Designing a minibinder against a response regulator receiver domain

A lone arginine is the only basic residue at this site, which otherwise mixes acidic, small polar and nonpolar side chains on a helix and its surroundings. The target is a response regulator receiver domain protein from Actinomycetota.

Target sequence: MSTKYRVLIVDDEPDVLLSLRVILEAAGFEPSLAADGETALRRIDEQPLDVVLLDIMMPVLDGWFVLAELQGRAVRPQVIVCSAKTADADRERALNLGAAAYVTKPYSPDDLIAKIHTVLAQGQAHVTV

Starting minibinder, 63 residues: MERKQFKLFKRTTKRLVEQHGRGFEDVDEVVDDILEKFDLDEDDVDNMSDDEIAEILKRYFLR

All structures and binding outcomes here are computed, not measured. Each step makes one substitution in the current lead, the best design up to that point.

Step 1. Problem: What's the binding verdict on A54→V? Solution: Favorable, with stronger binding predicted. On binder helix 4, alanine touches only target R21, whereas valine also reaches target V22. Nearby, binder D50 takes over from I53 against target L18. Valine's extra methyl groups probably fill space against a nonpolar patch. V54 is carried forward.

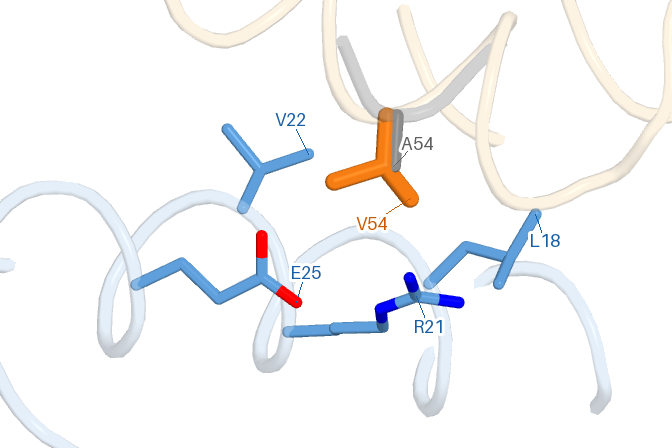
A54→V, with the old side chain in gray, the new one in orange, and target L18, R21, V22 and E25 in blue. Only one of the repeated predictions is pictured each time, with dashes for its possible hydrogen bonds; the text goes by what most predictions agree on, which may be fewer bonds.

Step 2. Problem: Were the binder to carry R11→E, how would it fare against the current lead? Solution: Likely on par. On binder helix 1, a salt bridge to target D15 gives way to two neighboring negative charges. Binder E55 also comes near target E25, and binder Q19 gains target I23. The contacts do not explain why the like charges are tolerated. R11 stays.

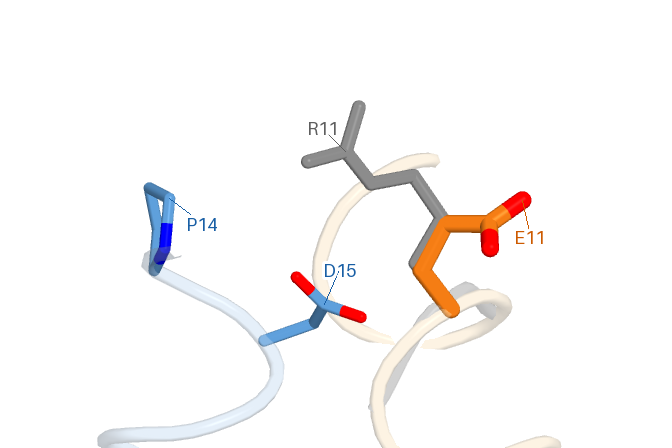
R11→E beside target P14 and D15.

Step 3. Problem: Does E18→V give better affinity than the current lead has? Solution: No, predicted affinity is about equal. The helix 1 glutamate has no lasting contact with the target, while valine meets target P106. That added contact seems too peripheral to matter, and E18 is kept.

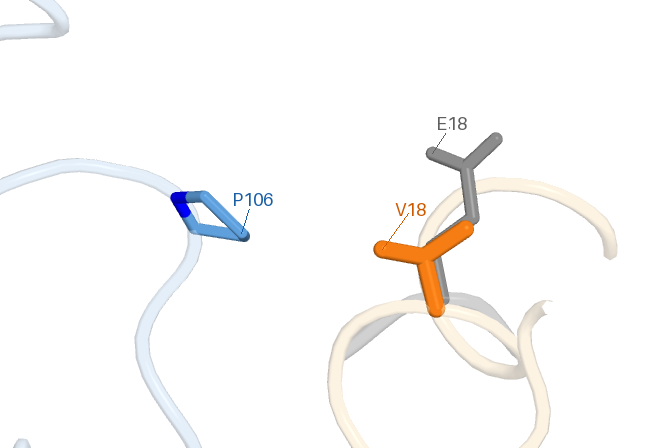
E18→V with target P106.

Step 4. Problem: Is R11→K an upgrade for binding? Solution: No, it is modelled as a sideways move. Lysine keeps the positive charge and still lies against target D15, but the salt bridge is gone, suggesting that the bridge adds little. The current lead stands.

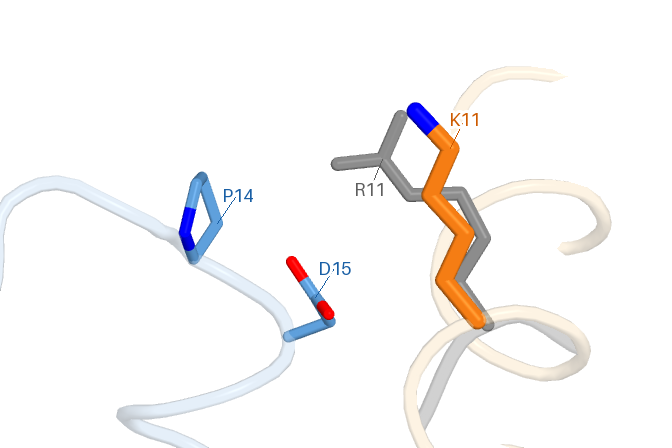
R11→K near target P14 and D15.

Step 5. Problem: How would you describe the impact of R11→Y on binding? Solution: Negligible, by prediction. Tyrosine rests against target D15 without arginine's charge pairing. Acidic, basic and aromatic replacements all fare alike, so this position appears permissive. R11 remains.

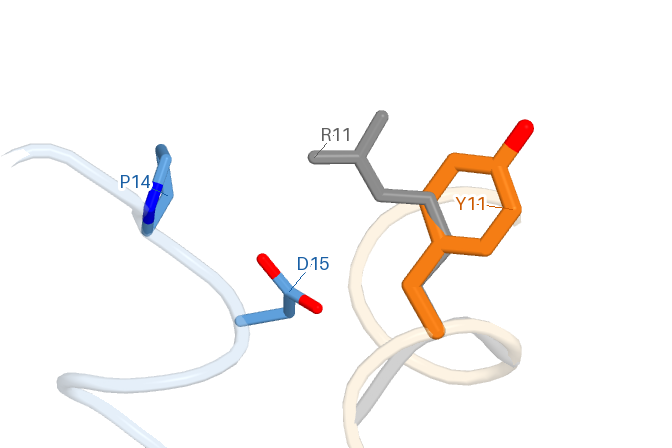
R11→Y alongside target P14 and D15.

Step 6. Problem: Tighter or looser binding after V54→R? Solution: Much looser, as computed. Arginine keeps valine's contacts with target R21 and V22, adds target L18 and forms a salt bridge with target E25, but it brings positive charge close to R21. Binder I53 regains target L18, while binder D50, L57 and K58 lose their packing against target L18, V22 and E25, respectively. Bulk and repulsion probably unsettle helix 4. V54 is retained.

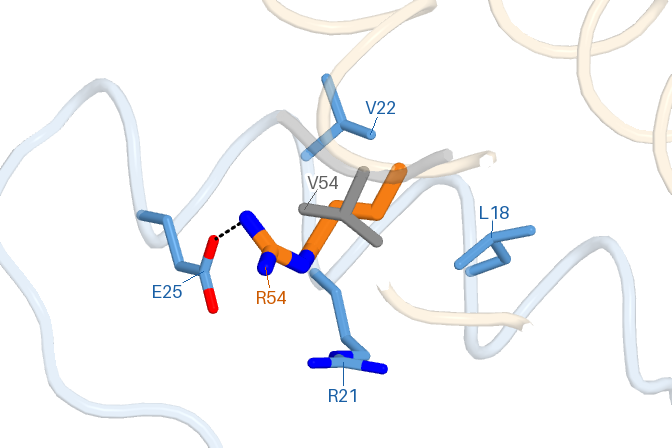
V54→R among target L18, R21, V22 and E25.

Step 7. Problem: What's the binding verdict on R15→Q? Solution: Indifferent, with no real change expected. The helix 1 arginine forms salt bridges with target E13 and D15 and touches target V16. Glutamine instead hydrogen-bonds to D15 and meets target S19, while binder Q19 picks up target I23. Either these contacts compensate or the bridges contribute little. R15 stays.

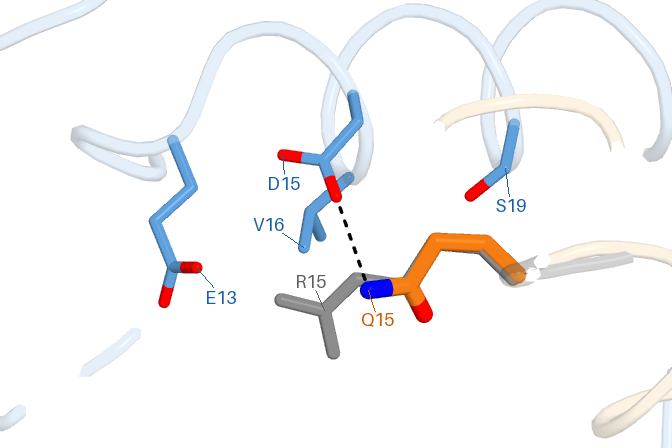
R15→Q with target E13, D15, V16 and S19.

Step 8. Problem: Were the binder to carry V54→Q, how would it compare with the current lead? Solution: It is predicted to fare far worse. Valine sits against target R21 and V22, but the glutamine variant cannot be placed reliably on the target, leaving no contacts to interpret. A longer, polar side chain may fit badly here even without a charge. V54 is kept.

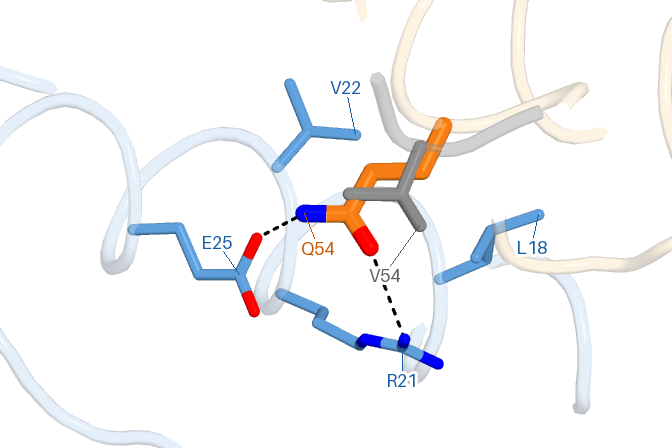
V54→Q with target L18, R21, V22 and E25.

Step 9. Problem: Does Q19→M give better affinity than the current lead has? Solution: Yes, better affinity is predicted. On helix 1, glutamine hydrogen-bonds to target S19 and touches target P109. Methionine gives up the hydrogen bond and settles among target L20, I23, Y107 and P109. Its flexible, nonpolar chain plausibly suits this hydrophobic cluster better than an amide does. M19 joins V54 in the current lead.

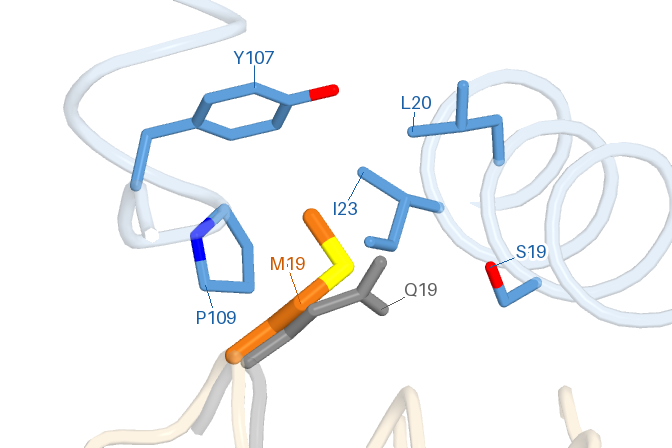
Q19→M among target S19, L20, I23, Y107 and P109.

Step 10. Problem: Is M19→I an upgrade for binding? Solution: No, it is a predicted downgrade. Isoleucine holds on to target I23 and P109 but misses L20 and Y107, and binder L57 parts from target V22. Being nonpolar is apparently not enough, as the shorter, branched side chain lacks methionine's reach. M19 remains.

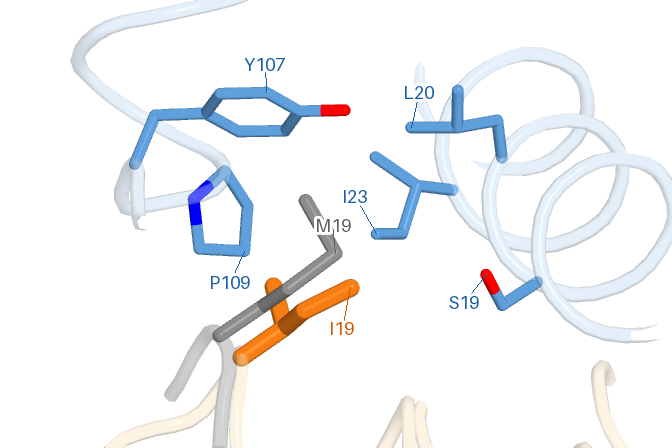
M19→I with target S19, L20, I23, Y107 and P109.

Step 11. Problem: How would you describe the impact of R15→D on binding? Solution: The expected impact is negligible. The salt bridges to target E13 and D15 disappear, and the new aspartate touches target S19 while lying near the like charge of target D15. Binder M19 also slips off target L20. Tolerance of a charge reversal suggests that these bridges are dispensable. The current lead keeps R15.

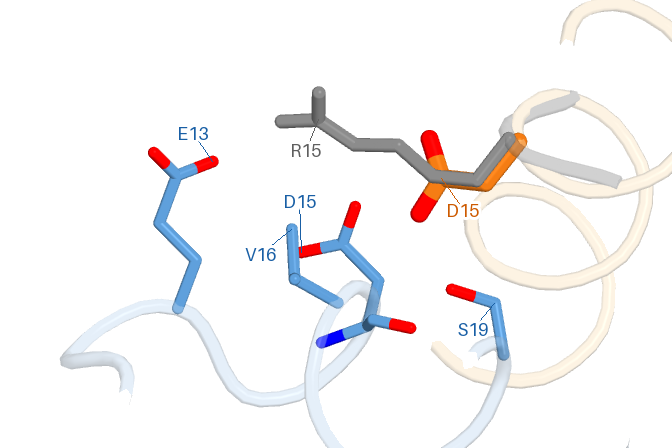
R15→D near target E13, D15, V16 and S19.

Step 12. Problem: Tighter or looser binding after E29→A? Solution: Neither, according to the prediction. Both glutamate and alanine at this helix 2 position lack a stable partner on the target, which probably explains why removing the charge matters little. E29 stays.

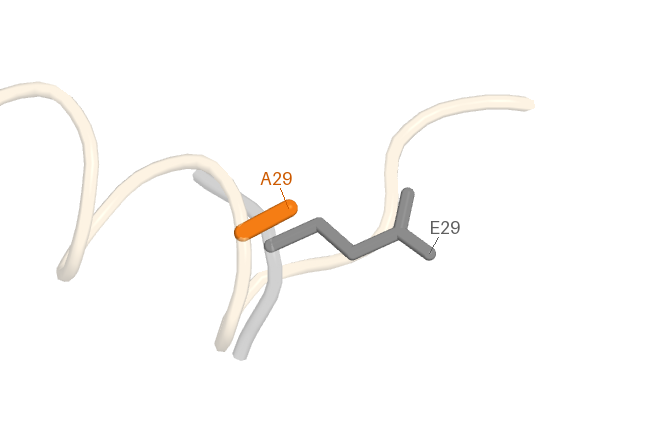
E29→A, with no target residue close enough to draw.

Step 13. Problem: What's the binding verdict on H20→F? Solution: Indifferent, with computed binding about the same. Histidine on binder helix 1 leans on target P109, and phenylalanine does so too without finding another partner. Either flat ring seems adequate against the proline. H20 is retained.

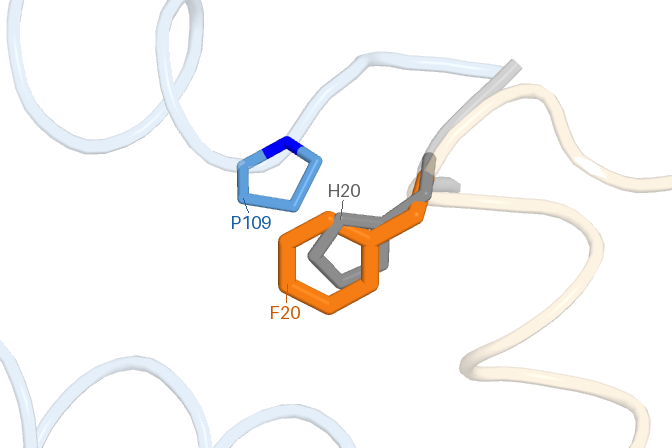
H20→F beside target P109.

Step 14. Problem: Were the binder to carry V54→H, how would it fare against the current lead? Solution: Far worse, by prediction. Valine in the current lead touches target L18, R21 and V22. Histidine loses L18 and adds a hydrogen bond to target E25. As with arginine, binder D50, L57 and K58 lose packing, suggesting that a new polar bond cannot make up for crowding along helix 4. V54 stays.

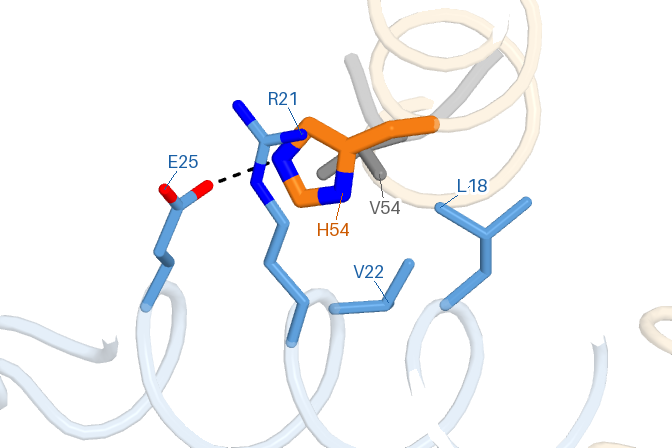
V54→H among target L18, R21, V22 and E25.

Step 15. Problem: Does D43→E give better affinity than the current lead has? Solution: No, modelled affinity is about equal. The substitution lengthens an acidic side chain on binder helix 3, and neither version consistently engages the target. D43 is kept.

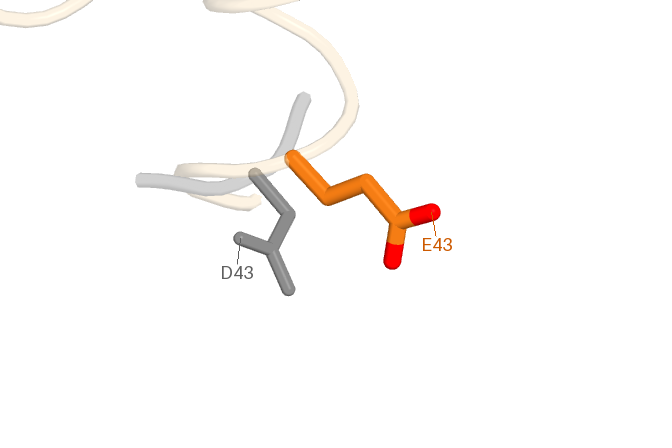
D43→E, with no target residue near enough to show.

Step 16. Problem: Is K37→Q an upgrade for binding? Solution: No, a sideways move is predicted. This helix 2 position makes no persistent target contact before or after. Binder M19 again loses target L20 at no evident cost, so that contact alone is unlikely to explain methionine's advantage. K37 remains.

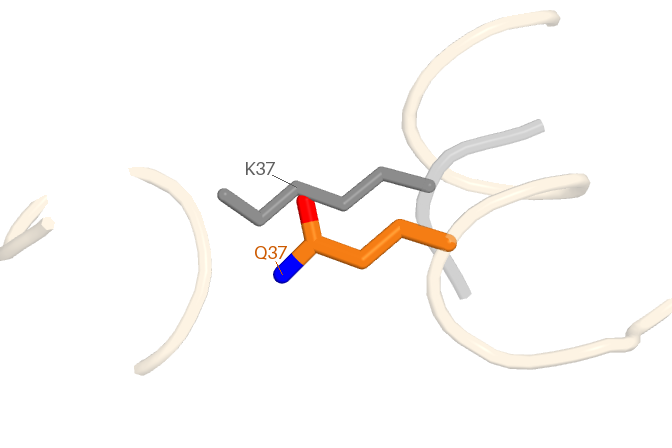
K37→Q, with no target residue within drawing range.

Step 17. Problem: How would you describe the impact of L35→M on binding? Solution: Negligible, as modelled. One nonpolar side chain replaces another on binder helix 2, and neither maintains contact with the target. The current lead is unchanged.

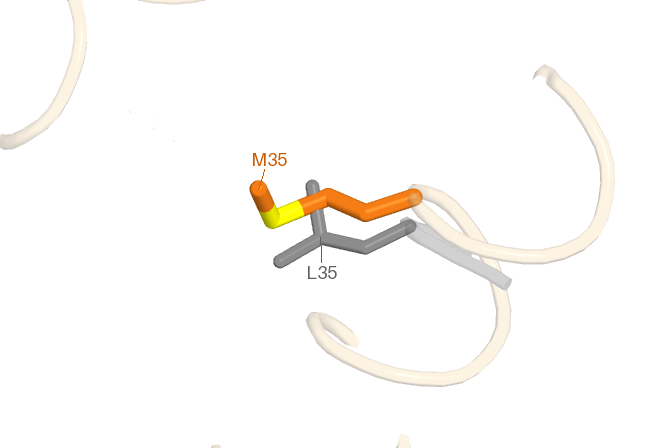
L35→M, with no target residue close enough to appear.

Step 18. Problem: Tighter or looser binding after I53→V? Solution: Neither is expected. Isoleucine on helix 4 only grazes target L18, and the smaller valine has no regular contact. So faint a touch probably contributes little. I53 stays.

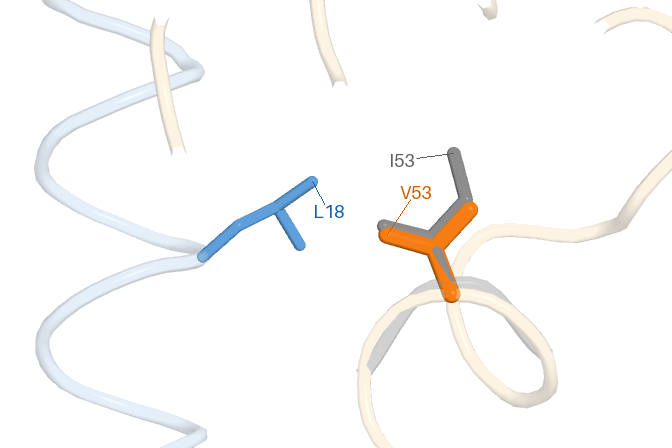
I53→V near target L18.

The best design overall is the one from step 9. It carries A54→V and Q19→M and is predicted to bind far better than the starting design, with a confidently modelled interface.

Final sequence: MERKQFKLFKRTTKRLVEMHGRGFEDVDEVVDDILEKFDLDEDDVDNMSDDEIVEILKRYFLR

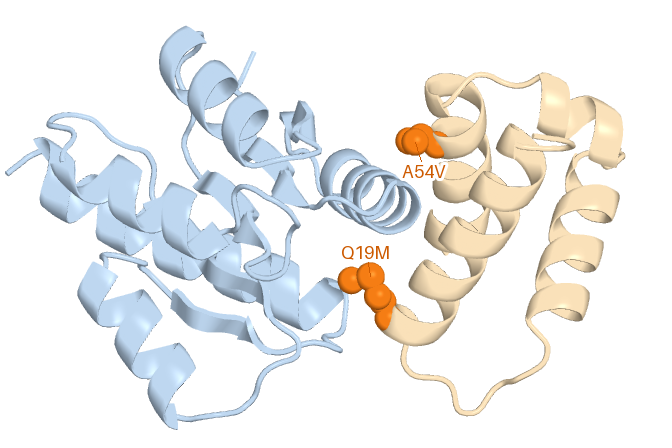
The final complex, with the target in pale blue, the binder in pale orange, and the side chains from A54→V and Q19→M as orange spheres.

The predictions favor a binder that lays helices 1 and 4 over the target's nonpolar surface. Binder L8, T12, L16 and L57 together cover target P14, L18, V22 and I23, while binder D51 and K58 form salt bridges with target R21 and E25. None of these binder positions is varied, so their individual importance is untested.

Two binder positions account for the predicted gains. At position 54, the predictions favor a compact, nonpolar side chain against target L18, R21 and V22, with valine ahead of alanine. At position 19, they favor a long, flexible, nonpolar one, with methionine reaching target Y107 as well as I23 and P109.

The salt bridges from binder R11 and R15 appear dispensable when either residue is replaced alone, and either ring tried serves at position 20. Substitutions at the edge of the interface or away from it bring no predicted benefit. The choices to avoid, by these predictions, are glutamine or isoleucine in place of M19 and, above all, larger polar or charged side chains in place of V54.